# Fitting an antibody to a cupin domain

An aspartate on a loop, with a glycine right beside it, marks this site on a cupin domain-containing protein from Pseudomonadota. The binder is an antibody Fv, numbered sequentially along its heavy and light chains. All structures and binding outcomes here are computed, not measured.

Target: MAIPHTHPGQPVDIAAAVAAGALSATALFKSRDLEVIRLLIPAGKGLPPHRVPGEITVQCVSGQIEIGLDGESAQLAPGQLLYLTGDAMHSVLAITDACALVTIALQAPSTVL

Starting design: VH: QVQLVQSGAELKKPGSSVKVSCKASGYTFTDYSMNWVKQAPGQGLEWIGRIKTEDGTTHYNQDFKDKATLTVDKSTNTAYMELSSLRSEDTAVYYCARFLVYFLADWGQGTLVTVSS VL: DIQMTQSPSTLSASVGDRVTITCKASENIYSYLSWYQQKPGKAPKLLIYGASYLHTGVPSRFSGSGSGTDFTLTISSLQPDDFATYYCGQVRRGNYTFGQGTKVEVK

The predicted pose of the binder on its target:
């Protein structure tokens, strides 16, 4: 069952059980300036190296996640968050069954004075 | 398309030094670290180190920290490896390779360095 | 440093054979394992990253599996172009380390 996008002011539950076998990426909402995605990642699964134009944050909600960064790695436990600049190459790996919240800053012209 | 073009073969005497170049094209040079790998004749691959092309920060294999010096020139999109105090054991093909988070995605053609009296 | 041990060191095979090469890490590297192919006189070429992701342009007869410490490269039906030396590699603790290589040669 797909989770409908949330609306301004409407709460949405983030935590969910990790289903065996498959990574699940669910957009909780996408606005003009932000996209927020919940990742449910079985242990040993993840996202291969990729990048997005905007800055992102990755917040660990449950389990243990590792973010690969140019030969280094950063481990995230529940309650921890990191951010990445736009176009930074990274990978995601679930060390245990994990839930992560990804926030993507969507690019817009910033010429307002 | 990504290309890494290395400088030509070198014949050197023991005790001298050599500087190998690796010119990058087809991508944003400062977005990726450059790695260097040694392959002695008939042998496997041995990682020398890498350099962050944006700021010049280096990370060396302990076995090479007194042998190799890695540098970059951002204005020409070129990475360099200098080998000092050359000995016969330094005879090898040396590769540069572009680092994509945790793997070596693109490789230069290799530079043969021969050290002989 | 994390040591990578490949088996076998040399493998004789015929066109059409199923070929299996193994790589064992001295400690858990999760799925941060890559496979490289090298032909004589040529630079290594990436085949597989993340233990099982096929690099762009690599034929589908190549596959990778495993996680933790034990990894496998499989060629489902060996072709003439596949006689080469294969290396695994990883970077889990900042240092890149390779297996010693597996030469696949004509039987």
């Amino acid at each position: 069952m797909a989770i409908p996008h949330t609306h301004p002011g409407q709460p949405v539950d983030i935590a969910a059980a990790v289903a065996a076998g498959a990574l699940s990426a669910t957009a909780l909402f996408k606005s003009r300036d932000l996209e927020v995605i919940r990742l449910l990642i079985p242990a040993g699964k993840g996202l291969p190296p990729h990048r997005v134009p905007g800055e992102i944050t990755v917040q660990c909600v449950s389990g243990q996640i590792e973010i690969g960064l140019d030969g280094e790695s950063a481990q995230l436990a529940p309650g921890q968050l990191l951010y990445l600049t736009g176009d930074a190459m990274h990978s995601v790996l679930a060390i245990t069954d994990a839930c992560a919240l990804v926030t993507i800053a969507l690019q817009a012209p910033s010429t307002v004075l | 398309q990504v290309q890494l073009v290395q400088s030509g073969a070198e014949l050197k005497k023991p005790g001298s030094s050599v500087k190998v170049s690796c010119k990058a094209s087809g991508y944003t040079f400062t977005d990726y670290s450059m790695n260097w790998v040694k392959q002695a004749p008939g042998q496997g691959l041995e990682w020398i180190g890498r350099i962050k092309t944006e700021d010049g920060t280096t990370h060396y294999n302990q076995d090479f920290k007194d042998k190799a010096t890695l540098t970059v020139d951002k204005s020409t999109n070129t990475a360099y490896m200098e080998l000092s105090s050359l000995r016969s054991e330094d005879t090898a093909v040396y590769y540069c390779a572009r680092f994509l988070v945790y793997f070596l995605a693109d490789w230069g053609q290799g530079t043969l360095v021969t050290v002989s009296s | 440093d994390i040591q990578m041990t490949q088996s076998p060191s040399t493998l004789s095979a015929s066109v059409g054979d199923r070929v299996t090469i193994t790589c064992k890490a001295s400690e858990n590297i999760y799925s941060y394992l890559s496979w490289y192919q090298q032909k004589p006189g040529k630079a290594p070429k990436l085949l597989i990253y993340g233990a099982s992701y096929l690099h762009t342009g690599v034929p589908s007869r190549f596959s990778g599996s495993g996680s933790g410490t034990d990894f496998t490269l499989t060629i489902s039906s060996l072709q003439p172009d596949d006689f080469a030396t294969y290396y695994c590699g990883q970077v889990r603790r900042g240092n890149y380390t390779f297996g010693q290589g597996t030469k696949v040669e004509v039987k």

At the start, heavy S33 hydrogen-bonds to that aspartate, target D70. Heavy V101, in CDR-H3, nestles against target P49, G68, M89 and H90 and makes a backbone hydrogen bond with G71. Heavy D31 and Y32 meet target R51, while the light chain covers target P48, E66, L93 and I95. Each variant is compared with its parent, the best design so far.

## Around the aspartate loop

Q: Will heavy D55→Y/F99→L let the binder engage the target more strongly?

A: Yes, more strongly, the prediction says. In CDR-H3, the smaller L99 keeps touching target D70 but leaves G71. Heavy S33 adds a backbone hydrogen bond to D70 and heavy R50 bonds to the G71 backbone, while heavy D31 loses its salt bridge to target R51. Position 55, in CDR-H2, has no lasting contact either way. The loop may simply seat better. Both mutations carry forward.

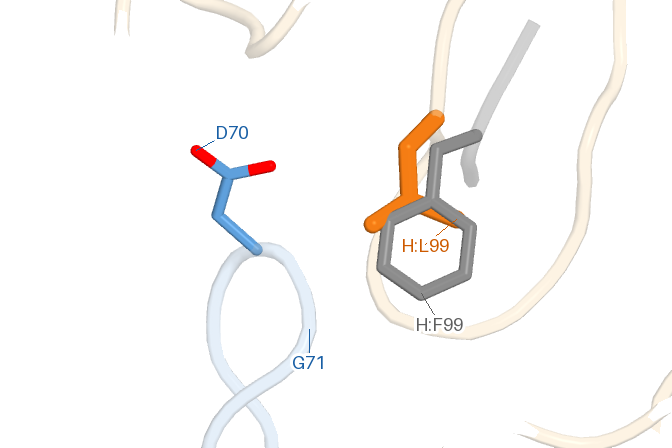
Heavy F99→L beside target D70 and G71, with the old side chain gray, the new one orange and the target blue. Here and below, any dashes link polar atoms that lie close in one sampled model; some don't hold up in repeat predictions, and the text doesn't count them.

Q: Does heavy L99→S/light R92→Y enhance affinity, reduce it or leave it alone?

A: It is predicted to reduce it sharply. Heavy S99 only grazes target D70, and light Y92, in CDR-L3, gives up the salt bridge to target E66. Heavy V101 also loses its backbone bond to G71, suggesting that the center of the interface shifts.

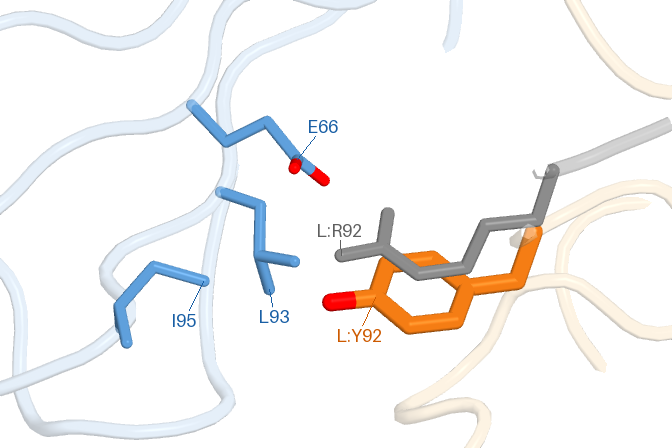
Light R92→Y near target E66, L93 and I95.

## The aromatic rim and CDR-H3

Q: True or false: heavy Y32→D/light Y49→P would outperform the parent.

A: False, it is predicted to fall far behind, with no reliable docking. Heavy Y32, in CDR-H1, had bonded to target R51 and lain against M89; light Y49, in the framework, had covered target P49. Both rings go, and proline may also distort the backbone.

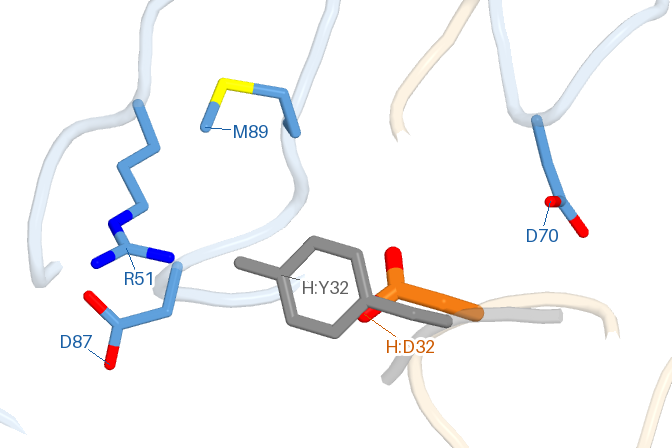
Heavy Y32→D with target R51, D70, D87 and M89.

Q: Is heavy L99→Y/L100→Y a stronger or weaker binder than the parent?

A: Weaker, as modelled. Heavy Y99 touches target D70 and G71, and Y100 keeps the contact with M89. Heavy Y102 trades target P49 for E66 and G68, and heavy V101 loses its backbone bond. The added bulk seems to displace CDR-H3.

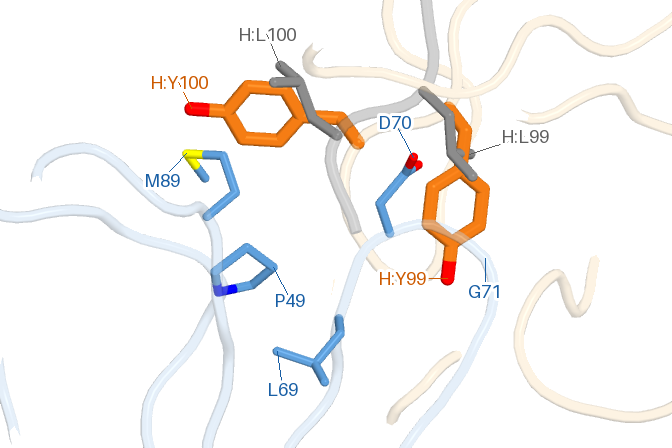
Heavy L99→Y/L100→Y among target P49, D70, G71 and M89.

Q: With heavy L100→F/light Y32→W, would the binder hold on more firmly?

A: No, less firmly, by prediction. The larger residues keep the old partners: target M89 for heavy 100, and L93 for light 32 in CDR-L1. Heavy K52 even gains a salt bridge to D70, so the contacts leave the decline unexplained.

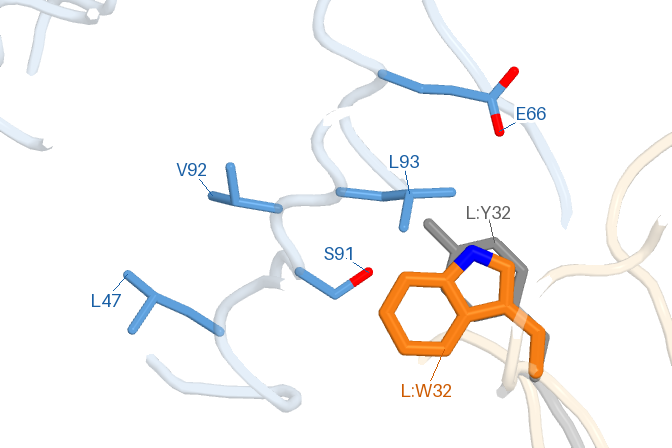
Light Y32→W near target E66, S91 and L93.

Q: Is binding preserved in heavy L99→F/light G94→R?

A: No, predicted binding drops steeply, and the model cannot place the binder with confidence. Heavy L99 had touched target D70, and light G94, in CDR-L3, had brushed G71. The starting design accommodates F99, which casts suspicion on the arginine or the combination.

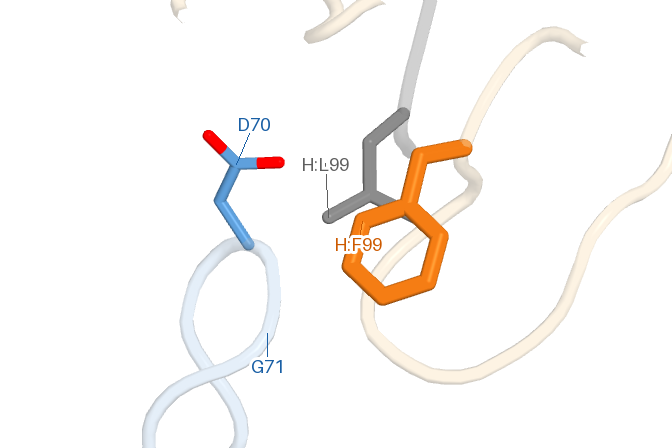
Heavy L99→F beside target D70 and G71.

## CDR-H1 and the center of the site

Q: Will heavy S33→N/V101→L strengthen engagement?

A: No, it is predicted to be much weaker, with no dependable pose. Both side chains grow at closely fitted spots: serine had bonded to target D70, and valine had fitted among P49, G68, M89 and H90. Either could spoil the fit.

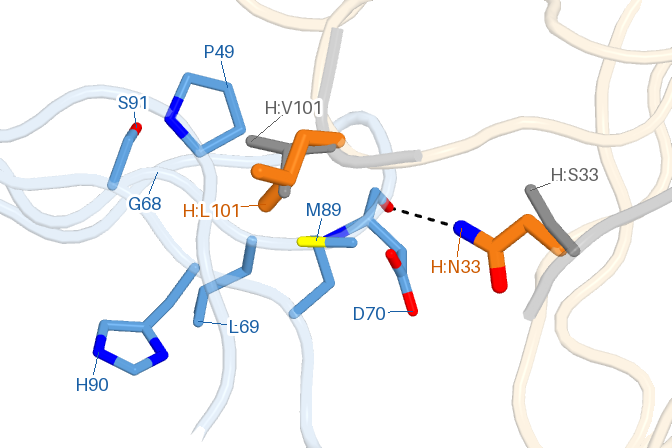
Heavy S33→N/V101→L with target P49, G68, D70, M89 and H90.

Q: Classify heavy Y32→F/L99→D: affinity-enhancing, affinity-reducing or neutral?

A: Affinity-reducing, in the model. Phenylalanine still rests on target M89 but lacks the hydroxyl that bonded to R51. Heavy D99 puts a negative charge beside target D70, a likely repulsion. The return of heavy D31's salt bridge to R51 does not compensate.

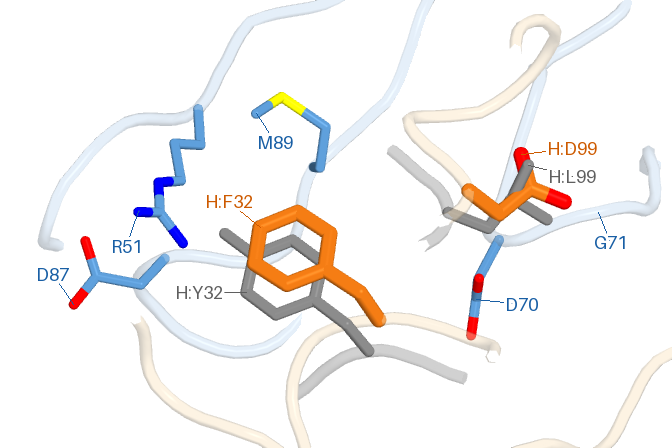
Heavy Y32→F/L99→D near target R51, D70, G71 and M89.

Q: True or false: heavy S33→V/L99→F would beat the parent.

A: False, it is expected to do far worse, and no convincing complex emerges. Both positions had touched target D70. Valine cannot supply serine's side-chain hydrogen bond, though the restored phenylalanine may share the blame.

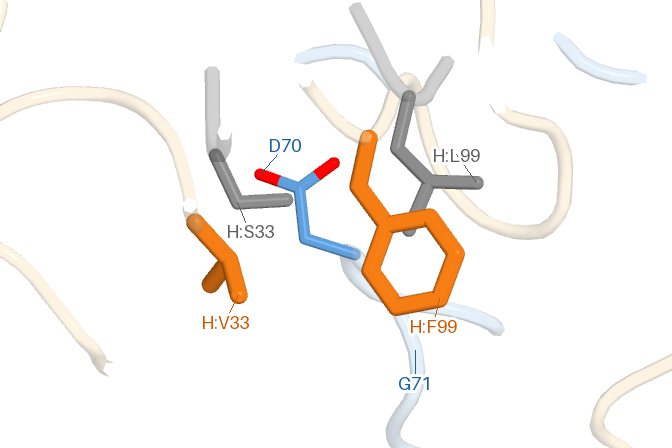
Heavy S33→V/L99→F beside target D70 and G71.

Q: Is heavy V101→G/light V91→S stronger or weaker?

A: Much weaker, by prediction, with the docking uncertain. Glycine removes the side chain that filled the space by target P49 and M89, and may loosen CDR-H3. Serine replaces the nonpolar CDR-L3 contact with target G71.

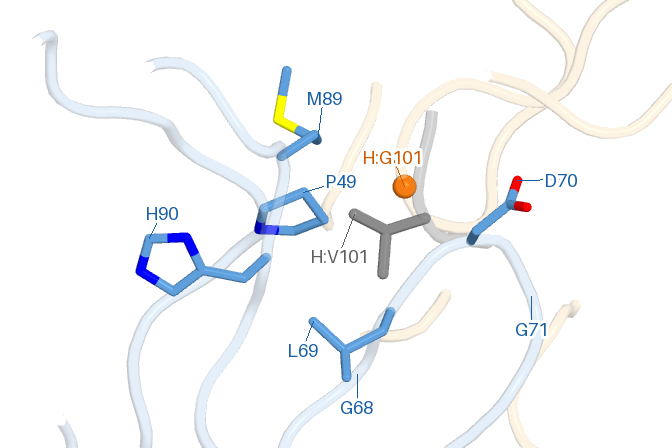
Heavy V101→G among target P49, G68, G71, M89 and H90.

## The acidic flanks and their neighbors

Q: Would light Y49→L/R92→T give a firmer hold?

A: No, the predicted hold is far looser, and no trustworthy pose remains. The ring against target P49 and the charge paired with target E66 disappear together, so their costs cannot be separated.

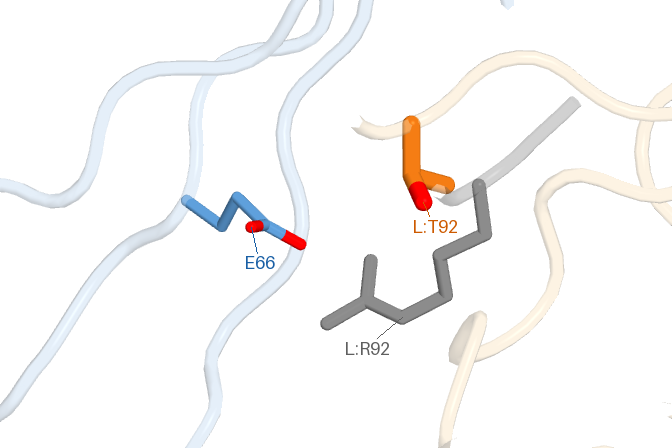
Light R92→T near target E66.

Q: Is binding preserved in heavy R50→Y/L100→Y?

A: Yes, essentially preserved, as computed. In CDR-H2, Y50 gives up arginine's bond to target G71 and just skims E72. Heavy Y100 reaches target P49 as well as M89, and heavy K52 gains a salt bridge to D70. These gains may offset the losses, which include heavy L99 on D70 and light V91 on G71. The parent stays.

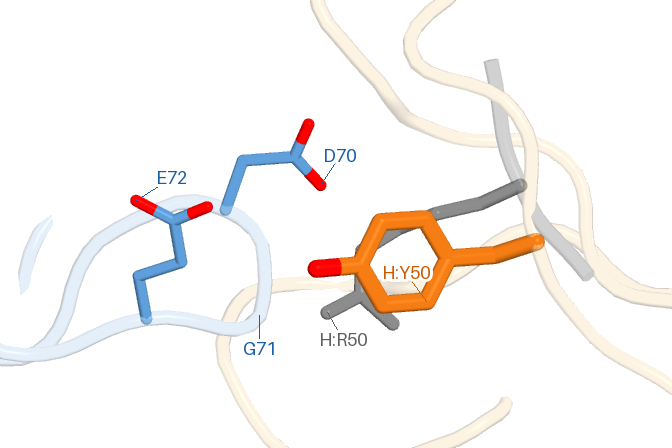
Heavy R50→Y beside target D70, G71 and E72.

Q: Will light Y32→H/R92→G make the binder engage more strongly?

A: No, about as strongly, the model says. Histidine still lies against target L93, while glycine drops the salt bridge to E66. That bridge thus looks dispensable, at least here, and its loss alone is unlikely to explain the earlier setbacks involving light 92. The parent is kept.

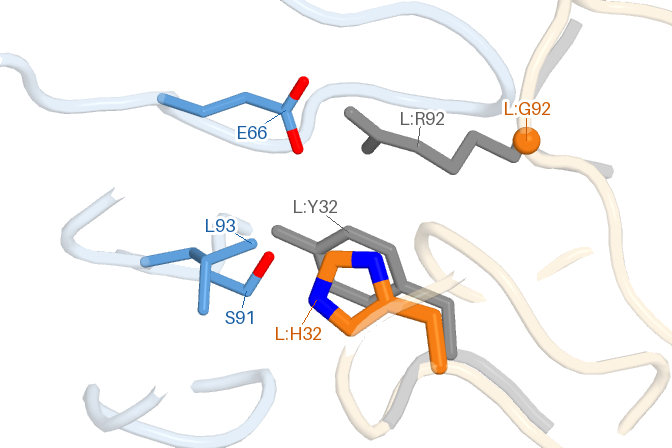
Light Y32→H/R92→G with target E66, S91 and L93.

## The CDR3 loops and their surroundings

Q: Is heavy S33→N/V101→F enhancing, reducing or neutral for affinity?

A: Strongly reducing, by prediction, with no credible docking. A phenyl ring may be too large for valine's niche by target P49 and H90. However, both enlargements of heavy 101 come with N33, which could itself disrupt the bonding to target D70.

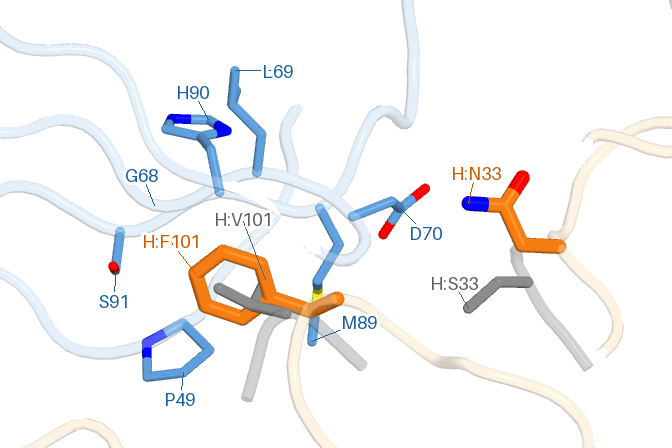
Heavy S33→N/V101→F with target P49, G68, D70, M89 and H90.

Q: True or false: heavy L100→V/light G94→K would outperform the parent.

A: True, it is predicted to bind better. Valine keeps the contact with target M89, and lysine reaches target E72 where glycine had only brushed G71. Heavy R50 lets go of G71. A positive charge plausibly suits this acidic loop, but the earlier result with light R94 warns that charge is no guarantee. Both mutations join the parent.

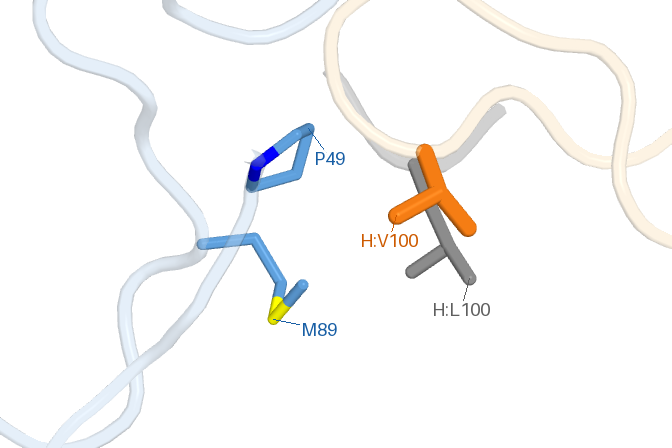
Heavy L100→V near target P49 and M89.

Q: Is heavy E54→K/light V91→L stronger or weaker than this parent?

A: Stronger, as modelled. Heavy 54, in CDR-H2, has no persistent contact before or after, and light L91 touches target G71 less than valine did. Heavy K52 gains a hydrogen bond to the D70 backbone, while heavy L99 and V100 lose their packing. The contacts explain little, though the charge reversal may help near target D70 and E72. Both mutations carry forward.

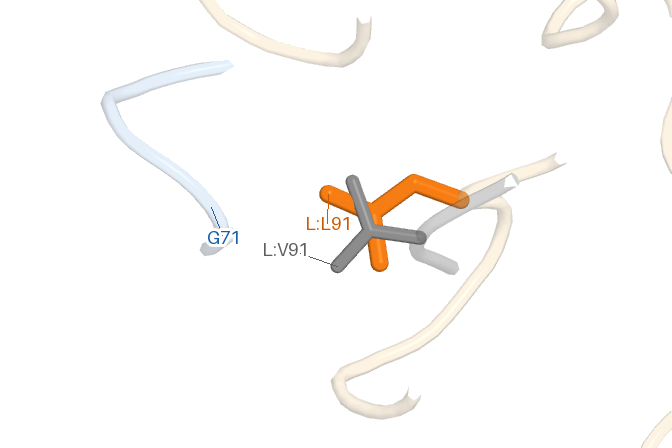
Light V91→L beside target G71.

## The tyrosines at the edges

Q: Would heavy Y102→F/light Y49→V tighten the hold?

A: No, it is predicted to loosen it. Both replacements still touch target P49, and heavy V100 regains M89, but heavy Y32 loses its bond to target R51. Valine offers proline less surface than a ring does, which may contribute.

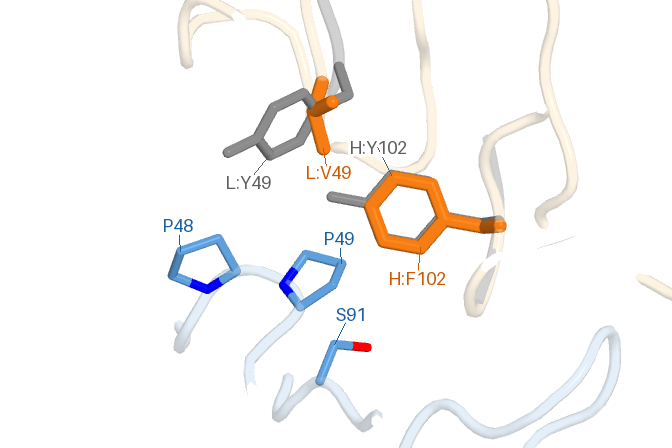
Heavy Y102→F/light Y49→V with target P48, P49 and S91.

Q: Is binding preserved in heavy Y32→D/S33→A?

A: No, computed binding is reduced. Aspartate abandons target R51 and M89 and sits near the like charge of D70. Alanine keeps the backbone bond to D70 but cannot make serine's side-chain bond. Heavy K52 also moves from target D70 toward E72.

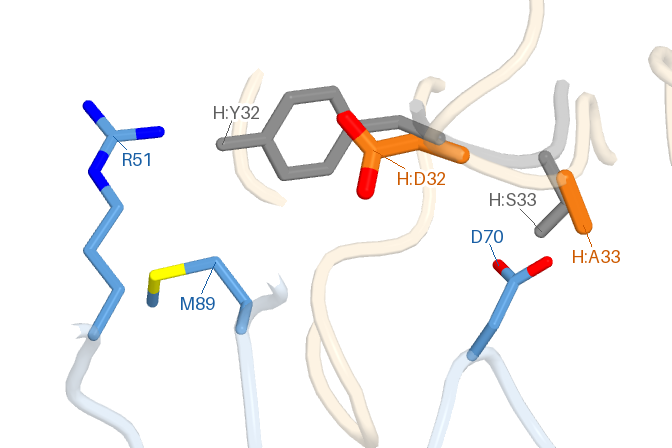
Heavy Y32→D/S33→A near target R51, D70 and M89.

## What this target wants

The best design carries heavy E54→K/D55→Y/F99→L/L100→V and light V91→L/G94→K. It is predicted to bind far better than the start, with a confidently modelled interface.

Final design: VH: QVQLVQSGAELKKPGSSVKVSCKASGYTFTDYSMNWVKQAPGQGLEWIGRIKTKYGTTHYNQDFKDKATLTVDKSTNTAYMELSSLRSEDTAVYYCARLVVYFLADWGQGTLVTVSS VL: DIQMTQSPSTLSASVGDRVTITCKASENIYSYLSWYQQKPGKAPKLLIYGASYLHTGVPSRFSGSGSGTDFTLTISSLQPDDFATYYCGQLRRKNYTFGQGTKVEVK

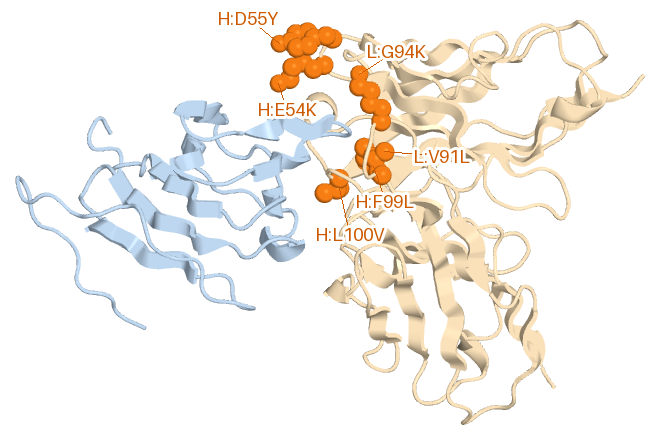
The final complex, with the target pale blue, the binder pale orange and side chains that differ from the start as orange spheres.

Because mutations come in pairs, lessons about single positions are inferences. At the center, the predictions favor a compact valine at heavy 101, packed among target P49, G68, L69, M89 and H90 with its backbone bonded to G71. They favor a small hydrogen-bond donor at heavy 33 for target D70, and tyrosine at heavy 32 to serve both R51 and M89.

Around the rim, they favor aromatic cover: heavy Y102, heavy F103 and light Y49 on target P49, light Y53 on P48, and light Y30 and Y32 on L93. Modest aliphatic residues suit heavy 99 and 100, although tyrosine at 100 can be tolerated. Lysines at heavy 52 and light 94 complement the loop bearing target D70 and E72, while light R92's salt bridge to E66 appears optional.

The predictions argue against acidic side chains near target D70, against replacing heavy S33 or V101, and against removing the rings at heavy 32 and light 49.